# Editing a nanobody against an RNA polymerase sigma subunit

The target is RNA polymerase subunit sigma from Synechococcaceae.

Target sequence: MPTRLSSEQRRFACQHLGLAHQQAQRYARRWGMPLEDLLSPAYEGLCKGAAQFDPRRGYRPSSYLVSKVKGELLHHLRDTGFAVRISHRYRELWVKARRWLELDLSDAEIAIRLGVPLAQWLDCRQACGLRPGTLEGL

Starting nanobody, numbered sequentially rather than by an antibody scheme: EVQLVESGGGLVQPGGSLTLSCAASGSISSSDAMAWYRQAPGKKRELVAGILSSGSASYADSVKGRFTISRDNAKNSVYLQMNSLRAEDTAVYYCAVTRPGAPPPTHWGQGTLVTVSS

A model of the two together, with the target as the first chain:
């Protein structure tokens, strides 16, 4: 939850809401997750970025904010993906794959890089991507 | 050190077939995967097919049902049978060795050109 934003920081975050939404959409499609489960952590990352942005460091605002949004999304997926439904083996496999998931590599390429059969990778991805309370079931 | 040598490229008509071969010299780990990538002009290099030392194969969606990857572990060789070739399959095809868990791929061949043209 965003807290402790000044009026200027809130305005800055609001100017870039599209960046957070876009990243949430990418992650939802990539892992087969409901978009609404990713919007809250994406916006939290945006708000954290708005609170911490220092223009003197030379980064473009959009690049910095996207980095913070991505970090928060990955943290959320790791926490929720570990909590309920993932066997120890799939948890380890998913953690190893996370750096490649940001690169938009195909499932076939990820499986080859992990050294596992495609079917095993797809089972792991499905288990990590399943969430209670789909749009229709809430 | 590993060297990879591709062969079998050439000019072929649409609907035709080609077999690409790649021989690896030097030490390959028993757990290494072998793969074929391709790069068309103006496009990024993409995975076509990969195969684990166990024989388990994975394919890009664009080639499923038309291409078959196989390997001979005794010869450290990998093959790509390409059937029902289309103009969009025109590219330089590269053989690669991928160590599990490593950045992609650790060793590349020089490439072999496949041109599909009527």
């Amino acid at each position: 939850m965003p807290t402790r934003l000044s009026s200027e920081q809130r305005r800055f975050a609001c100017q870039h809401l599209g960046l957070a939404h876009q990243q949430a959409q990418r992650y939802a499609r990539r892992w087969g997750m409901p978009l609404e489960d990713l919007l809250s952590p994406a916006y939290e990352g945006l708000c954290k970025g708005a609170a911490q942005f220092d223009p003197r460091r030379g980064y473009r605002p959009s690049s910095y904010l996207v980095s913070k949004v991505k970090g928060e999304l990955l943290h959320h997926l790791r926490d929720t993906g570990f909590a309920v439904r993932i066997s120890h083996r799939y948890r380890e496999l998913w953690v190893k794959a996370r750096r490649w998931l940001e690169l938009d590599l195909s499932d076939a390429e990820i499986a080859i890089r992990l050294g596992v059969p495609l079917a095993q990778w797809l089972d792991c991805r499905q288990a990590c991507g399943l969430r209670p309370g789909t749009l229709e079931g809430l | 050190e590993v060297q990879l040598v591709e062969s079998g490229g050439g000019l072929v008509q649409p609907g035709g077939s080609l077999t690409l071969s790649c021989a690896a010299s030097g030490s390959i780990s028993s757990s290494d995967a072998m793969a074929w990538y391709r790069q068309a002009p103006g496009k990024k290099r993409e995975l076509v097919a990969g195969i684990l030392s166990s024989g388990s194969a994975s394919y890009a969606d664009s080639v499923k049902g038309r291409f078959t990857i196989s390997r001979d572990n005794a010869k450290n060789s990998v093959y790509l049978q390409m059937n029902s070739l289309r103009a969009e399959d025109t590219a330089v095809y590269y053989c690669a060795v991928t160590r599990p868990g490593a950045p992609p791929p650790t060793h590349w061949g020089q490439g072999t050109l496949v041109t599909v043209s009527s």

Every complex here is modelled, and every binding outcome is a prediction rather than a measurement.

## The binder's CDR2 and CDR3 loops

Q: Could glutamine in place of Gly50 and serine in place of Pro100 cost the binder some grip?

A: Yes, the predicted grip loosens greatly. Gly50 grazes the target's Ile112, and Pro100 rests on its Gly115. The mutant cannot be placed reliably, so contacts cannot explain the loss.

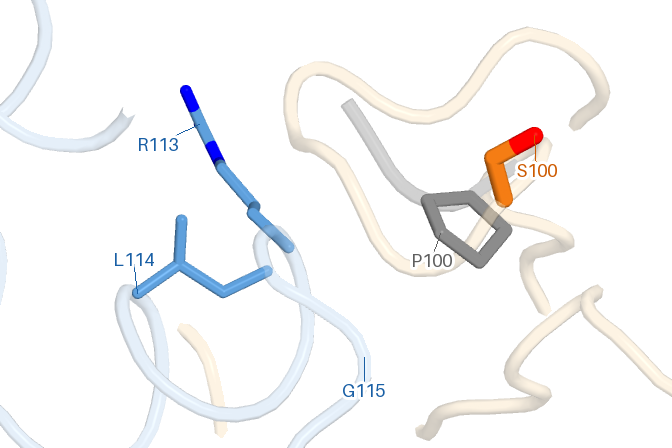
Serine in place of Pro100, overlaid on the earlier pose near target Arg113, Leu114 and Gly115, with the old side chain gray, the new orange and the target blue. Dashes in these pictures mark polar contacts in a single prediction; the description keeps to bonds found in a majority of the models.

Q: With alanine in place of Ser58 and valine in place of Thr98, should the mutant bind worse than the starting design?

A: No, it is predicted to bind better, and becomes the incumbent, the base for further edits. Position 58 keeps target Ala108 and Ile112 and adds Leu118, while position 98 keeps target Arg113 and adds Ile112. Both edits remove a hydroxyl, which plausibly suits this greasy patch.

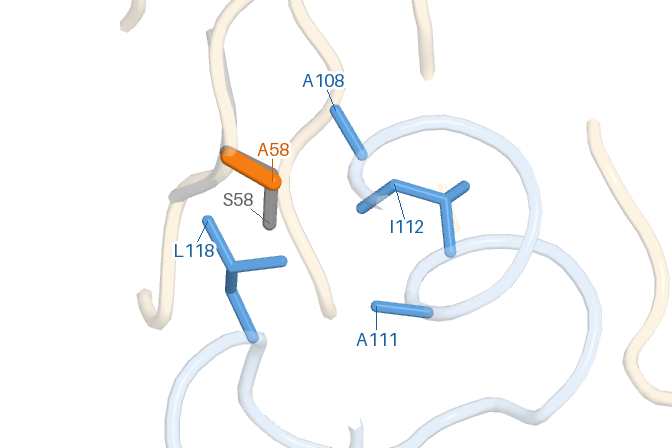
Alanine in place of Ser58, beside target Ala108, Ile112 and Leu118.

Q: Is isoleucine in place of Leu52, with proline in place of Ala58, an upgrade or a downgrade?

A: A predicted downgrade. Leu52 covers target Ile112, Gly115, Val116 and Pro117, but isoleucine, branching nearer the backbone, misses Ile112. Proline keeps alanine's partners, and binder Leu47 and Ser56 gain contacts. The lost packing or proline's backbone constraints may outweigh those gains.

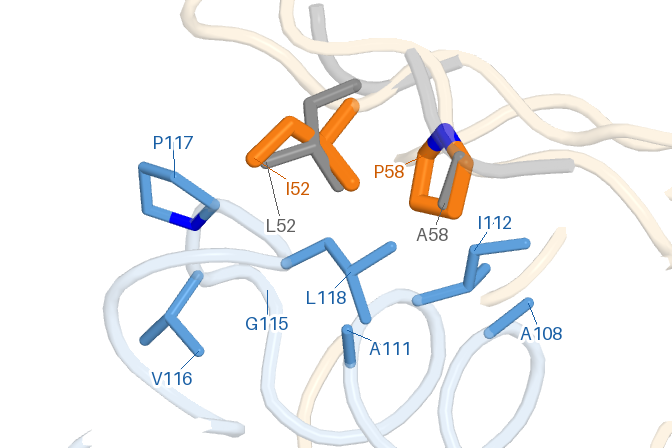
Isoleucine in place of Leu52 and proline in place of Ala58, near target Ala108, Ile112 and Pro117.

Q: Does valine in place of Leu52, with aspartate in place of Ala58, favour binding or disfavour it?

A: It strongly disfavours predicted binding. Both original residues lie against target Ile112, and the mutant has no trustworthy pose. Valine may be too short, and aspartate's charge would be costly to bury there.

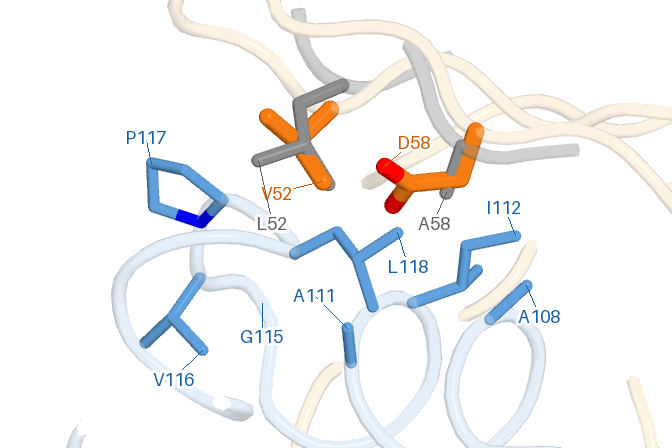
Valine in place of Leu52 and aspartate in place of Ala58, near target Ala108, Ile112 and Leu118.

Q: Could phenylalanine in place of Leu52 and proline in place of Gly101 weaken the binder's hold?

A: Yes, the modelled hold weakens. Phe52 misses target Pro117, and position 101 gives up a backbone-to-backbone hydrogen bond with target Arg113. Proline has no amide hydrogen to donate, which may explain the broken bond.

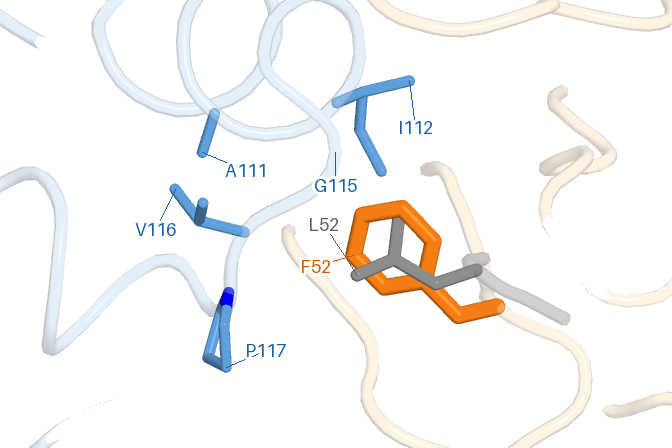
Phenylalanine in place of Leu52, beside target Ile112, Gly115, Val116 and Pro117.

Q: Should we expect glycine in place of Ala102 and arginine in place of Pro104 to make binding worse?

A: No, predicted binding improves, and this mutant becomes the incumbent. Before and after, these positions only brush the target, around Trp100 and Arg113. Between them, however, binder Pro103 gains a backbone hydrogen bond to target Trp100, perhaps because a more flexible loop can settle differently.

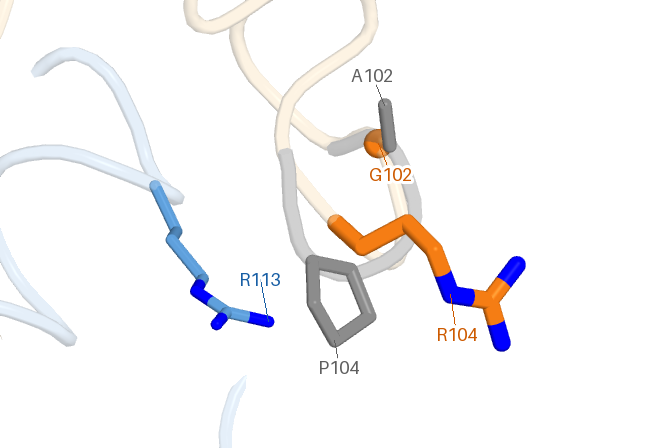
Glycine in place of Ala102 and arginine in place of Pro104, near target Arg113.

Q: Take aspartate in place of Ile51, tyrosine in place of Leu52, leucine in place of Val98 and isoleucine in place of Pro103. Upgrade or downgrade?

A: A large predicted downgrade. In the incumbent, Ile51, Leu52 and Val98 all meet target Ile112, the first only faintly, and Pro103's backbone bonds to target Trp100 and Arg113. The mutant yields no dependable complex, so the cause stays open.

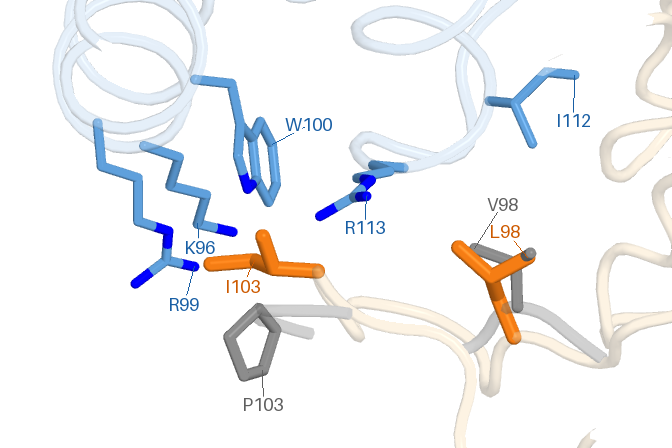
Isoleucine in place of Pro103 and leucine in place of Val98, overlaid on the earlier pose near target Trp100, Ile112 and Arg113.

Q: Do tyrosine in place of Leu52 and valine in place of Gly101 favour binding or disfavour it?

A: They disfavour it heavily in the prediction. Leu52's packing and Gly101's backbone bonds to target Arg99 and Arg113 give way to an uncertain pose. Tyrosine may fit poorly where leucine sits, though valine could also be responsible.

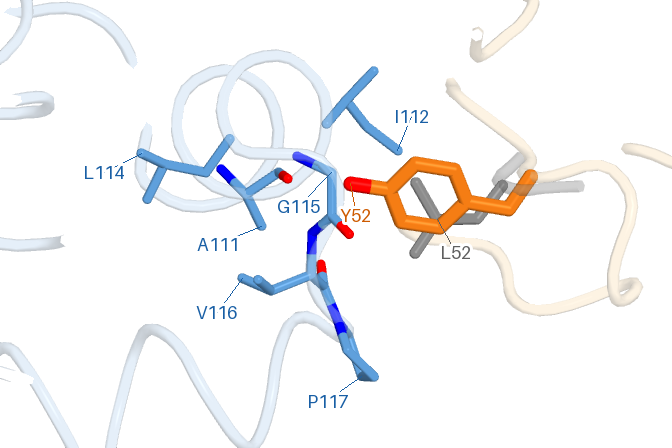
Tyrosine in place of Leu52, overlaid on the earlier pose near target Ile112, Gly115 and Pro117.

Q: Could proline in place of Leu52, glycine in place of Ser56, arginine in place of Tyr59 and asparagine in place of Pro103 cost some grip?

A: Yes, the computed grip is far looser. Ser56 and Tyr59 only skim target Pro117 and Ala108, respectively, so the more engaged Leu52 and Pro103 seem the costlier losses. Without a credible pose, that remains a guess.

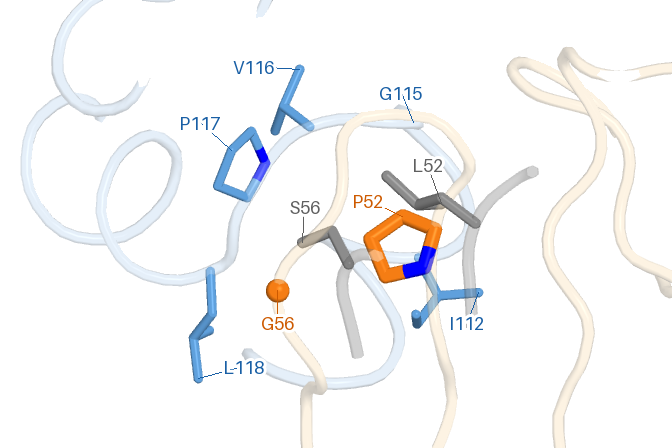
Proline in place of Leu52 and glycine in place of Ser56, near target Ile112, Val116 and Pro117.

Q: With alanine in place of Gly50 and tyrosine in place of Leu52, should the mutant bind worse than the incumbent?

A: Yes, far worse, by prediction. Both original residues touch target Ile112, and no convincing pose remains. All three mutants carrying Tyr52 fare this way, which casts suspicion on its bulky, polar-tipped ring without isolating it.

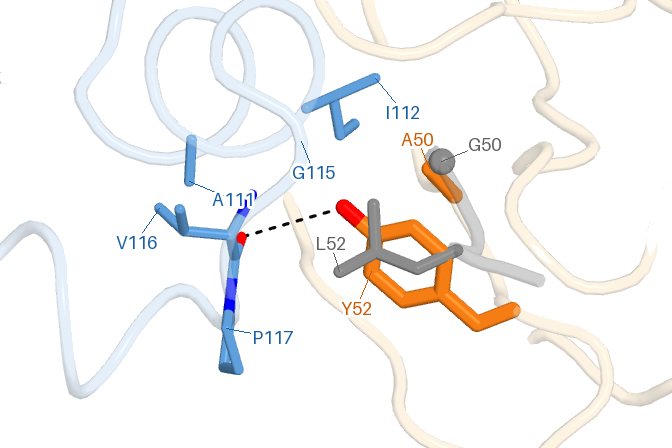
Tyrosine in place of Leu52 and alanine in place of Gly50, near target Ile112, Gly115 and Val116.

## The binder's CDR1 and the flanks of its other loops

Q: Is serine in place of Ala33, with serine in place of Thr106, an upgrade or a downgrade?

A: Neither; it is a predicted sideways move, and the incumbent stays. Position 33 adds a faint touch on target Gly115 to its faint touch on Ile112. Position 106 has no lasting contact either way.

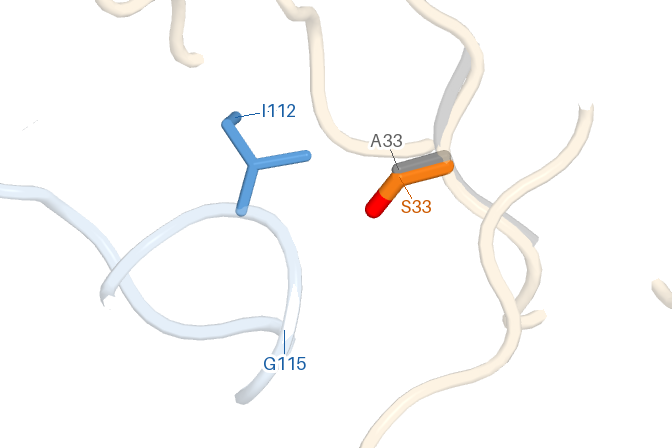
Serine in place of Ala33, near target Ile112 and Gly115.

Q: Does proline in place of Ala57, again with serine in place of Thr106, favour binding or disfavour it?

A: Neither, the prediction suggests, and the edits are not kept. These positions do not steadily engage the target before or after, which probably explains their tolerance.

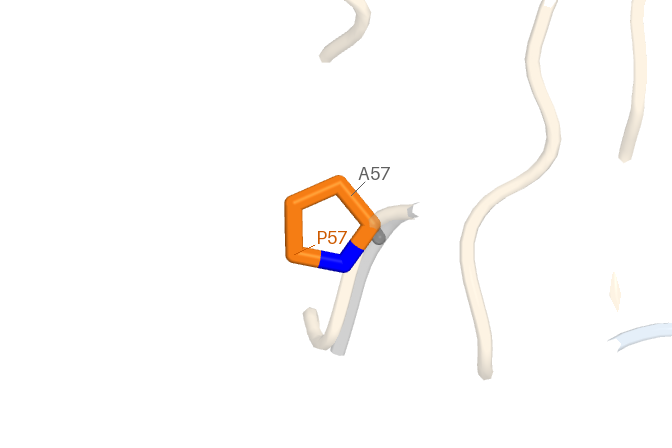
Proline in place of Ala57, with no target residue near enough to draw.

## The binder's CDR3 and its surroundings

Q: Could lysine in place of Ser56, glutamine in place of the binder's Arg99, phenylalanine in place of Pro100 and glutamine in place of Arg104 loosen the grip?

A: Yes, the predicted grip slackens sharply. Of the four, only Pro100 makes substantial contact, with target Gly115. Replacing its rigid ring might reshape the loop, but the mutant's placement is too uncertain to tell.

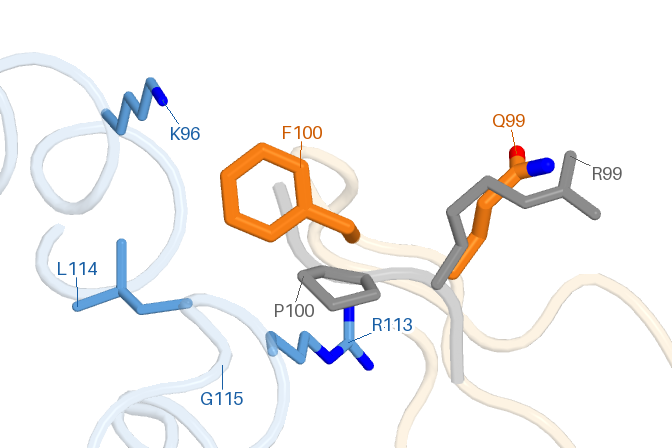
Phenylalanine in place of Pro100 and glutamine in place of binder Arg99, overlaid on the earlier pose near target Lys96, Arg113 and Gly115.

Q: Should valine in place of Gly101 and tyrosine in place of Pro103 leave binding worse than the incumbent's?

A: Yes, it is computed to be worse. The backbone bonds these positions make to target Arg99, Trp100 and Arg113 vanish, and binder Pro100 lifts off target Gly115. The new side chains seem to disturb how the loop presents its backbone, and supply little contact in return.

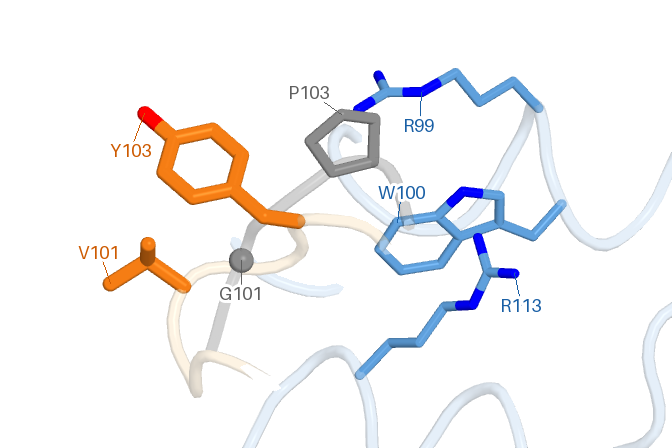
Tyrosine in place of Pro103 and valine in place of Gly101, near target Arg99, Trp100 and Arg113.

Q: Consider leucine in place of Gly50, tryptophan in place of Tyr59, glutamine in place of Pro100 and asparagine in place of Pro105. Upgrade or downgrade?

A: A steep downgrade in modelled binding. Pro100 leans on target Gly115, while the other three make only glancing contacts. No reliable complex emerges to explain the result, though losing two prolines may leave CDR3 too mobile.

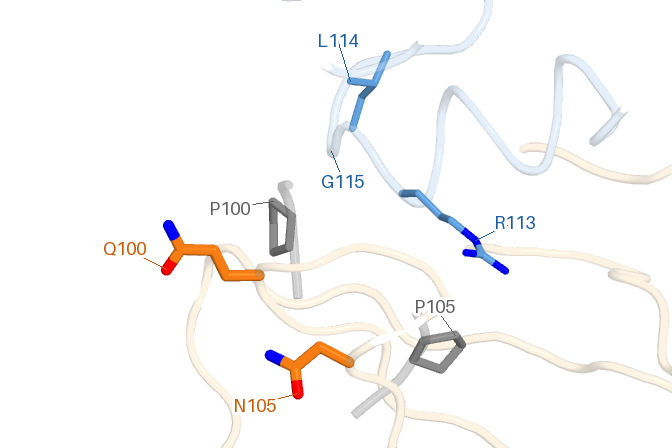
Glutamine in place of Pro100 and asparagine in place of Pro105, overlaid on the earlier pose near target Arg113, Leu114 and Gly115.

Q: Do asparagine in place of Pro100 and tyrosine in place of Gly101 favour binding or disfavour it?

A: They are predicted to disfavour it greatly. The original pair engages target Arg99, Arg113 and Gly115, whereas the mutant finds no clear seat. Every mutant lacking Pro100 has fallen far behind, so tyrosine need not be the cause.

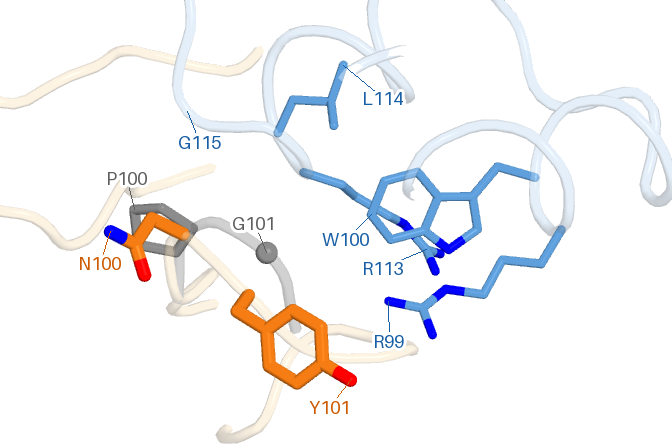
Tyrosine in place of Gly101 and asparagine in place of Pro100, overlaid on the earlier pose near target Arg99, Arg113 and Gly115.

Q: Could asparagine in place of Ser31, serine in place of Ala33, phenylalanine in place of Gly101 and glycine in place of Arg104 cost some grip?

A: No, the predicted grip tightens, and all four edits are kept. Phe101 nestles against target Glu92, Leu93, Lys96 and Leu114. Its backbone keeps the bond to target Arg113, drops Arg99 and adds Lys96 and Leu114. Binder Pro100 loses its packing on target Gly115, and binder Pro103 its bond to target Trp100. The other edited positions still make little or no contact, so burial of the aromatic ring is the likeliest benefit, though it is never tested alone.

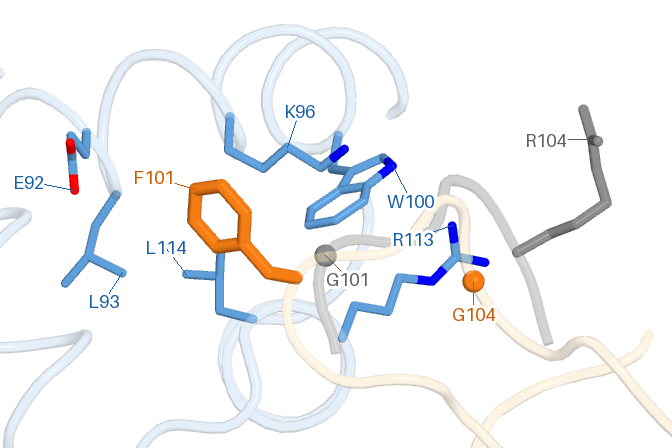
Phenylalanine in place of Gly101 and glycine in place of Arg104, near target Glu92, Leu93, Lys96, Arg113 and Leu114.

## The whole interface

This last mutant is the best overall, predicted to bind far better than the start, with moderate confidence in its modelled interface. It carries Asn31, Ser33, Ala58, Val98, Phe101, Gly102 and Gly104.

Final sequence: EVQLVESGGGLVQPGGSLTLSCAASGSISSNDSMAWYRQAPGKKRELVAGILSSGSAAYADSVKGRFTISRDNAKNSVYLQMNSLRAEDTAVYYCAVVRPFGPGPTHWGQGTLVTVSS

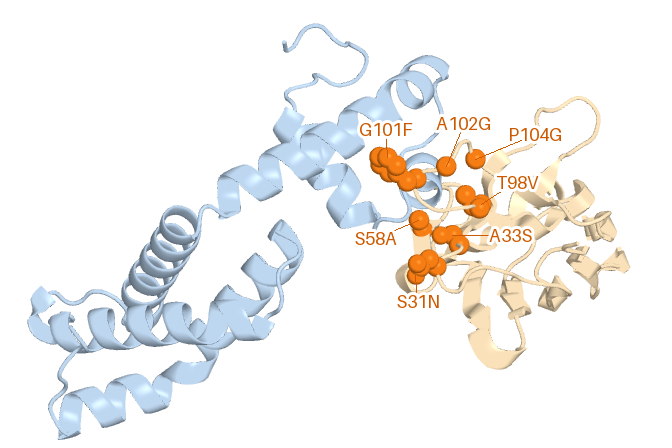
The final complex, with the target pale blue, the binder pale orange and side chains that differ from the start as orange spheres.

The predictions favour nonpolar side chains around target Ile112: leucine at binder position 52, alanine at 58 and valine at 98. In CDR3, they favour phenylalanine at 101, reaching target Leu93 and Leu114, and a loop that offers backbone hydrogen bonds to target Arg113 from Phe101 and Pro103. In the unedited framework, Tyr37 hydrogen-bonds to target Glu109, and Leu47 lies against target Ala108 and Glu109.

They disfavour mutants that replace the binder's Leu52, Pro100 or Pro103, enlarge Gly50, put aspartate or proline at 58, or put valine or proline at 101. Because edits always come in groups, each of these preferences is an inference. Together, they point to close hydrophobic packing that leaves the CDR3 backbone free to bond with the target.